The target is a putative transcriptional regulator from Thermaerobacter.

Target sequence: MPELFGSEFRLDPTRPIYLQIIERFQEAVARGVLQPGDQIPAQRELAQRIGVNPNTVQRAYREMEVMGLVETARGTGTFITLDAGRVRALREDLARQAVAEFVRRLQDLGFTRDEIARRVAAALGTPIPGGGDLERGSHPGDPDNSFHAGSPGSGSHVGPARGSQAASPGSGSPVENQQGGTPS

Starting binder: DPMTPDELERRAFRLFIEFMAEVREAQRRAGSRAEARRAVEELLDEFLAKLRALIQEYRRENA

The two are predicted to dock like this:
Amino acid sequence: MPELFGSEFRLDPTRPIYLQIIERFQEAVARGVLQPGDQIPAQRELAQRIGVNPNTVQRAYREMEVMGLVETARGTGTFITLDAGRVRALREDLARQAVAEFVRRLQDLGFTRDEIARRVAAALGTPIPGGGDLERGSHPGDPDNSFHAGSPGSGSHVGPARGSQAASPGSGSPVENQQGGTPS
Amino acid sequence: DPMTPDELERRAFRLFIEFMAEVREAQRRAGSRAEARRAVEELLDEFLAKLRALIQEYRRENA
């Protein structure tokens, strides 16, 4: 826990501080540094440690509870939810958002959608464009974002998939944000 | 002790999040769009090389 808010943690005063606190905890959960059932610091302790108003930390903790990321046990403390499936779903949502940001930032710099997809496919060792026999036909070409989305274009997490598993249907694109739990 | 799919997923996600942090920092520090693009292209190539190596390790262990 100390390493989450250690000496390299810096607050950006131009953005709401409570959101930066939430993002740090979300990243820790997604990276597996915080696991289901882990206790996070008491609000007052964290506020002193990072030098912010206790009300700001209180707001961040309340919002994480609303998100279902943490649960408060009265008189005991605040804990990462015990529901491992919910933690995995939150990781998938964060990955999906990170993939959308990745595509957007690279396109702003002049990378084309086809160039991004081609580079990722080459790294994964996957040849191909839509030639797979494993189409199944059950989804209209978005299975890579609906069950494990979080990759730029097909996979659910990183890269378009788990590599050589099911064939990517070739939708390869950033996913729509309306799948599962995407606020905008 | 072959790498599990869950472990592959976790390692790949960590590489990606670290890469994204580097991209954001490179764009913040760049003095022009062309400078940012060059920095990001280099970061992307490095990230993809690490990802390929990770996937090759997984495939070798589970072949």

Nothing here is measured: every structure and every effect on binding is a model's prediction.

Does mutating the binder's Phe16 to Met and Leu48 to Tyr damage the interface?

Prediction: Yes, binding likely suffers badly, and the starting design stays. Phe16, in helix 1, lies against the target's Ala98, Val99 and Phe102, and Leu48, in helix 2, against its Arg119, Val120 and Ala123. The mutant cannot be placed reliably. Flexible methionine or bulky tyrosine may fit these largely nonpolar patches poorly.

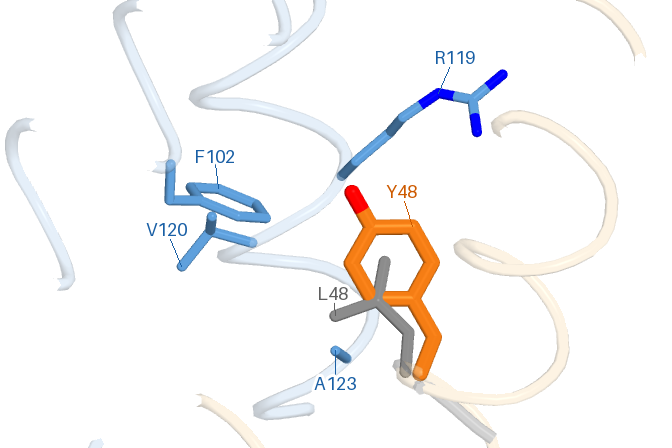
Leu48 to Tyr near target Arg119, Val120 and Ala123, with the old side chain gray, the new orange and target residues blue. The close-ups each come from a single predicted structure, whose polar contacts are dashed; the text goes by what most predictions agree on, which may be fewer bonds.

Are Phe13 to Asn and Ile55 to Phe likely to hurt the interaction?

Prediction: Yes, they likely do, and both are dropped. Phe13 covers the target's Ala30 and Ala95, while Ile55, in helix 2, grazes its Leu124. The mutant's position is uncertain, but polar asparagine seems a poor partner for two alanines, and the new ring could also contribute.

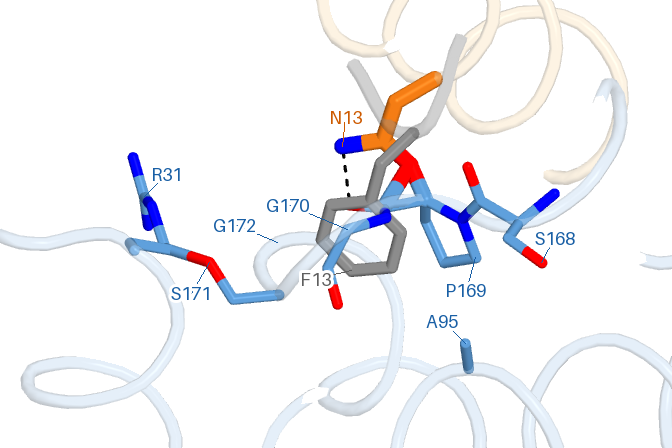
Phe13 to Asn near target Arg31 and Ala95.

Does Arg10 to Gln do anything to binding?

Prediction: Not really, so it is not kept. The helix 1 arginine only brushes the target's Arg31. Uncharged glutamine settles against that residue and Gly32 as the binder moves, with no evident benefit.

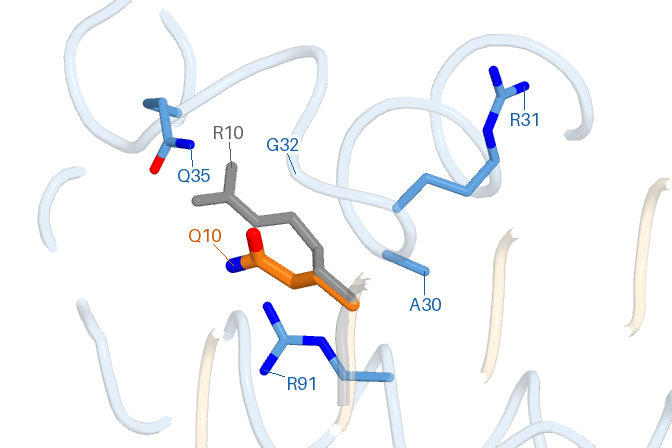
Arg10 to Gln near target Arg31 and Gly32, with the old binder overlaid on the new pose.

Do Ala12 to Leu and Arg37 to Phe make this a weaker binder?

Prediction: Yes, far weaker, and both are discarded. Ala12, in helix 1, has no lasting target contact. Arg37, in helix 2, rests on the target's Leu109 and Phe111 and hydrogen-bonds to its Gly110 backbone. Phenylalanine's ring cannot supply that bond, although with no dependable mutant structure, either mutation could be responsible.

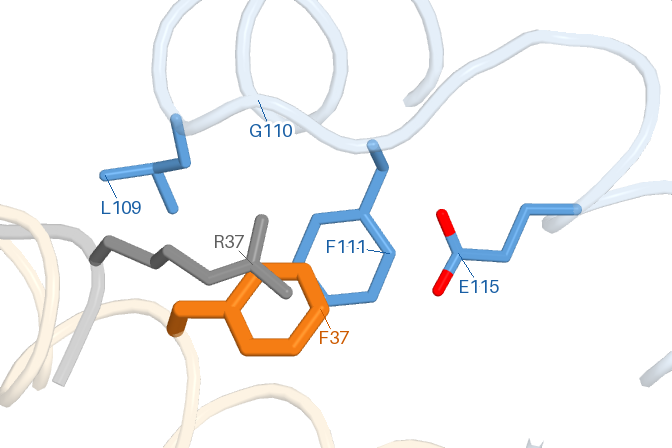
Arg37 to Phe near target Leu109, Gly110 and Phe111.

Do Ile17 to Met and Tyr58 to Phe bring stronger binding than the best design so far?

Prediction: Yes, stronger binding results, and both carry forward. Ile17 skims the target's Ala98, whereas the longer methionine reaches its Glu27. The binder resettles, bringing Phe13 against the target's Arg91. Position 58, in helix 2, has no stable contact either way, but its share of the gain is unknown.

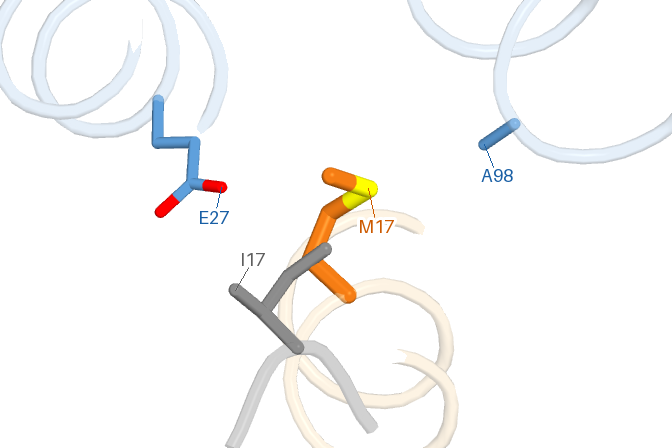
Ile17 to Met near target Glu27 and Ala98.

Is the variant with Arg33 to Asn and Arg52 to Tyr a poorer binder than the best design so far?

Prediction: No, it is roughly equivalent, and is set aside. In helix 2, the short Asn33 loses arginine's hydrogen bond to the target's Asp108 backbone and most of its contact with target Leu109. Position 52 trades the target's Thr126 for its Leu124. These effects may be minor, or may cancel.

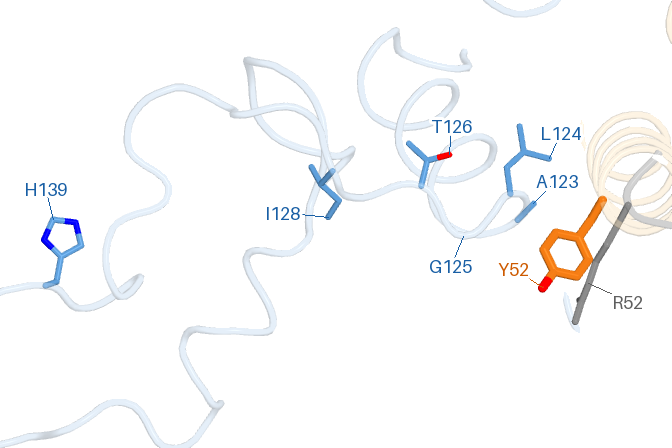
Arg52 to Tyr near target Leu124 and Thr126.

Does Met20 to Asn damage the interface?

Prediction: No, it likely benefits binding, and is kept. Methionine, midway along helix 1, leans on the target's Glu101 and Phe102. Asparagine still meets that glutamate and hydrogen-bonds to the backbone of target Ala98 and Phe102. Neighboring contacts rearrange, but giving backbone atoms a compact polar partner plausibly explains the gain.

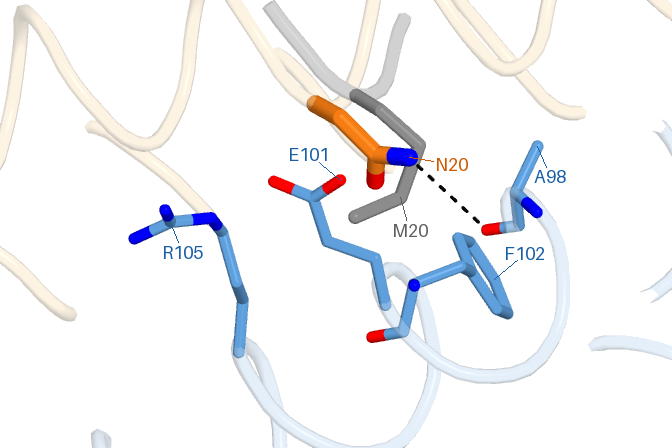
Met20 to Asn near target Ala98, Glu101 and Phe102.

Are Pro5 to Ile and Glu25 to Ser likely to hurt the interaction?

Prediction: No, it probably stays the same, and neither is adopted. Neither helix 1 position holds a target contact before or after. A new hydrogen bond from the binder's Arg59 to the target's Thr126 makes no apparent difference.

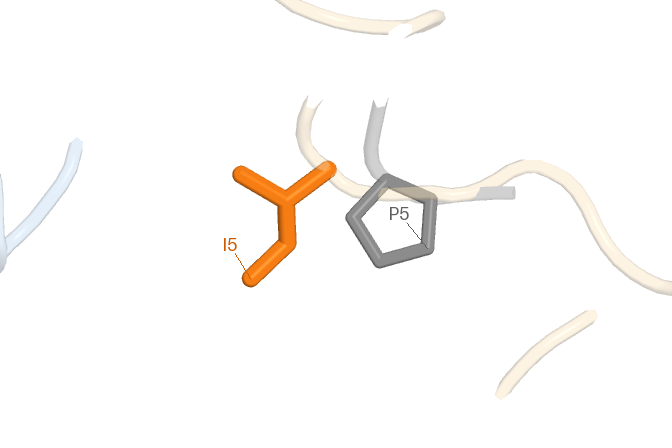
Pro5 to Ile, with no target residue close enough to draw.

Do Arg24 to Lys and Phe47 to Asn do anything to binding?

Prediction: Yes, they weaken it sharply, and both are dropped. Lys24 keeps the charge but loses arginine's salt bridge to the target's Glu101, while remaining beside its like-charged Arg105. In helix 2, Asn47 gives up the ring's contact with target Phe102. The binder's Asn20 also loses its bond to target Ala98. Either mutation could drive the decline.

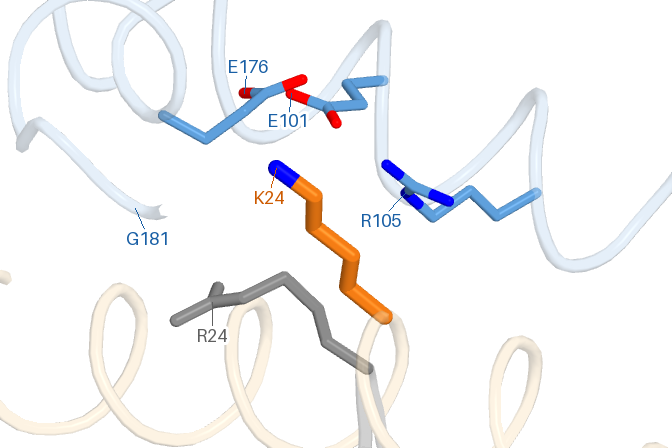
Arg24 to Lys near target Glu101 and Arg105.

Do Phe19 to Met and Leu44 to Ser make this a weaker binder?

Prediction: Yes, much weaker, so neither stays. From opposite helices, Phe19 and Leu44 both press against the target's Phe102 and Leu106, and Leu44 also reaches its Phe111 and Arg119. No trustworthy complex emerges. Losing a ring and introducing a small polar side chain probably undermines this hydrophobic center.

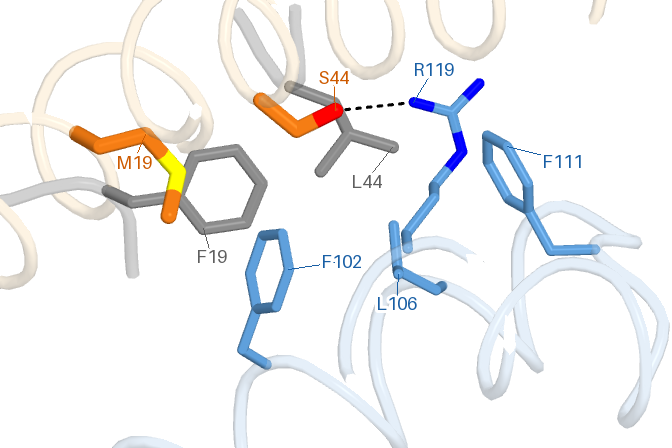
Leu44 to Ser and Phe19 to Met near target Phe102, Leu106 and Phe111.

Does Leu48 to Thr bring stronger binding than the best design so far?

Prediction: No, binding is comparable, and leucine stays. Threonine loses the target's Val120 but keeps its Arg119 and Ala123, and the binder's Leu51 now meets that alanine too. This site apparently tolerates a smaller side chain.

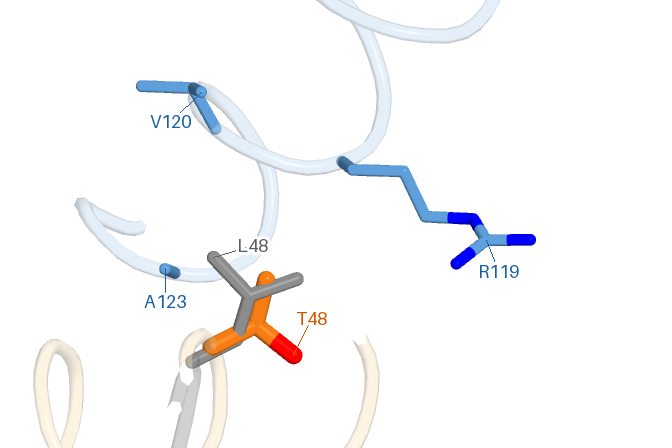
Leu48 to Thr near target Arg119, Val120 and Ala123.

Is the variant with Gln27 to Glu and Arg37 to Phe a poorer binder than the best design so far?

Prediction: Yes, it is poorer, and is discarded. Glu27, in helix 1, turns a hydrogen bond with the target's Arg105 into a salt bridge. Phe37 lies against the target's Leu109 and Phe111 but forfeits the bond to its Gly110 backbone and a salt bridge with its Glu115. Both designs containing Phe37 fare worse, suggesting that arginine matters, though neither isolates it.

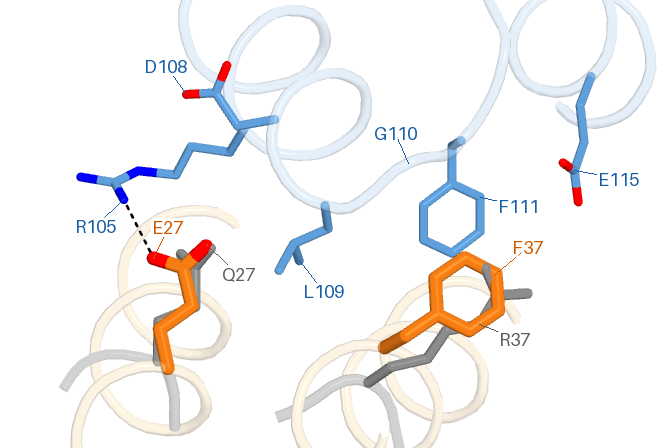
Arg37 to Phe and Gln27 to Glu near target Arg105, Gly110 and Glu115.

Does Leu51 to Ile damage the interface?

Prediction: No, binding likely holds, though the mutation is not kept. Leucine, in helix 2, rests against the target's Leu124, which the differently branched isoleucine scarcely reaches. That contact seems to count for little.

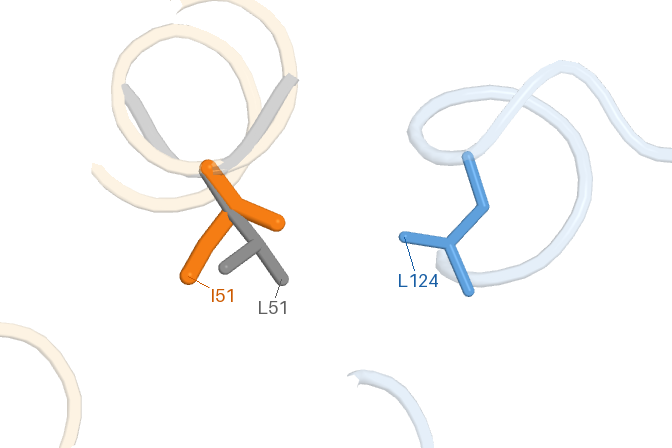
Leu51 to Ile near target Leu124, with the old binder overlaid on the new pose.

Are Arg14 to Ser and Phe16 to Leu likely to hurt the interaction?

Prediction: No, they should actually help, and both carry forward. Arg14 has no persistent contact, whereas serine hydrogen-bonds to the target's Arg31 and removes a positive charge near it. Leu16 keeps the target's Val99 and Phe102 and adds its Ala98, so this patch apparently needs no ring. The binder's Asn20 loses its bond to target Phe102, yet the pair gains overall.

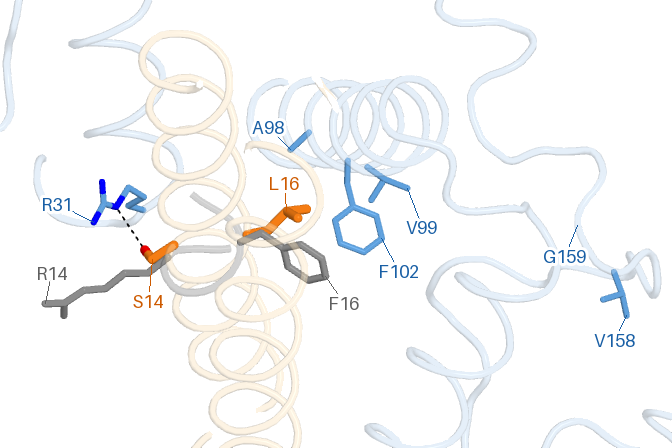
Phe16 to Leu and Arg14 to Ser near target Arg31, Ala98, Val99 and Phe102.

Does Glu41 to Ser do anything to binding?

Prediction: Yes, it weakens it, so glutamate stays. Serine, in helix 2, still touches the target's Phe111 but cannot form the salt bridge to its Arg119. That loss probably explains the decline, along with contacts shed by the binder's Arg37 and Leu44 as it repositions.

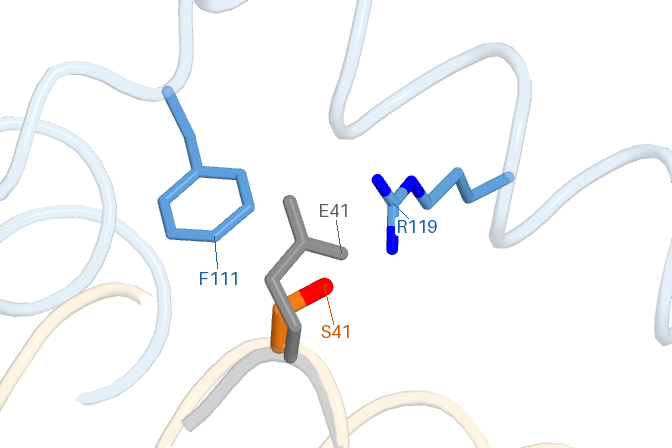
Glu41 to Ser near target Phe111 and Arg119, with the old binder overlaid on the new pose.

Does Glu18 to Asp make this a weaker binder?

Prediction: Not weaker but stronger, and the mutation is kept. Glutamate, in helix 1, hardly meets the target's Arg31, while aspartate forms a salt bridge with it, and the binder's Ser14 gives up its hydrogen bond there. The shorter side chain seems to place the same charge better.

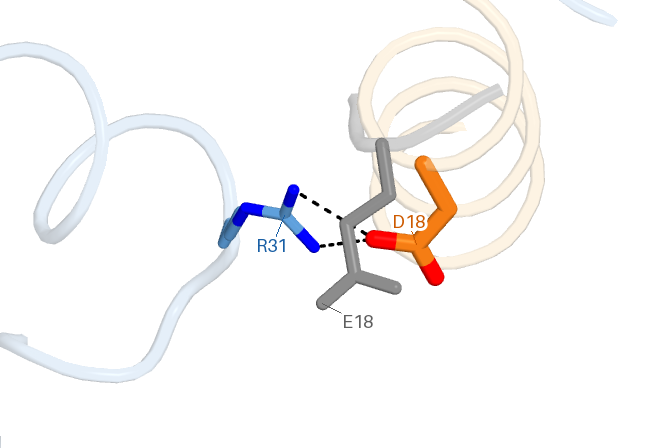
Glu18 to Asp near target Arg31.

Does Pro5 to Arg bring stronger binding than the best design so far?

Prediction: No, binding is about equal, and proline stays. Like isoleucine earlier, arginine finds no steady partner, suggesting that this position lies outside the interface. The binder's Arg10 slips off the target's Arg31 at no evident cost.

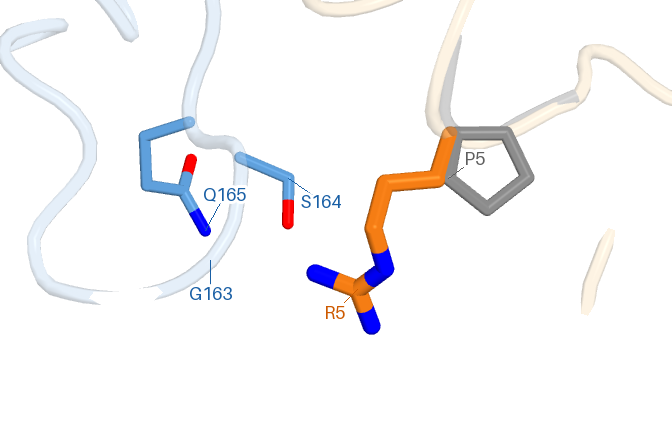
Pro5 to Arg near target Gly163, Ser164 and Gln165, with the old binder overlaid on the new pose.

The best design overall carries Arg14 to Ser, Phe16 to Leu, Ile17 to Met, Glu18 to Asp, Met20 to Asn and Tyr58 to Phe. Its interface is confidently modelled, and it is predicted to bind far better than the starting design.

Final binder: DPMTPDELERRAFSLLMDFNAEVREAQRRAGSRAEARRAVEELLDEFLAKLRALIQEFRRENA

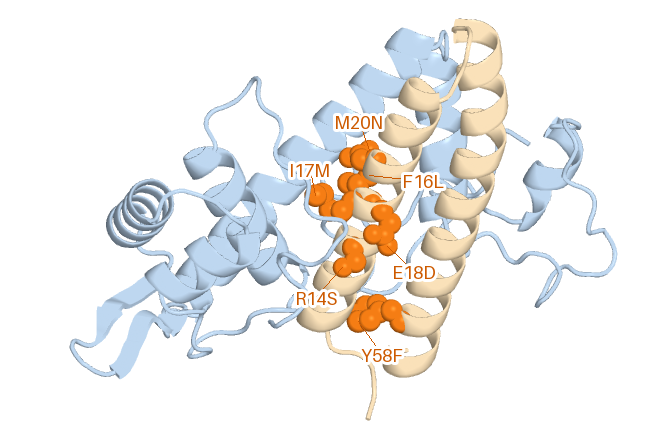
The final complex, with the target pale blue, the binder pale orange and the mutated side chains as orange spheres.

The predictions favor a hydrophobic center: binder Leu16, Phe19, Leu44 and Phe47 around the target's Phe102, with Phe13 covering its Ala30 and Ala95. They also favor precisely placed polar partners. Binder Asn20 bonds to the target's backbone, Asp18 pairs with target Arg31, Arg24 with target Glu101, Arg37 with target Glu115, and Glu41 with target Arg119. The evidence is clearest for Asp18, Asn20 and Glu41, each tested alone. Binder positions 5, 10, 48 and 51 tolerate some change. The predictions argue against removing those salt bridges or putting small polar residues at binder positions 13, 44 and 47, though most of these warnings come from paired mutations.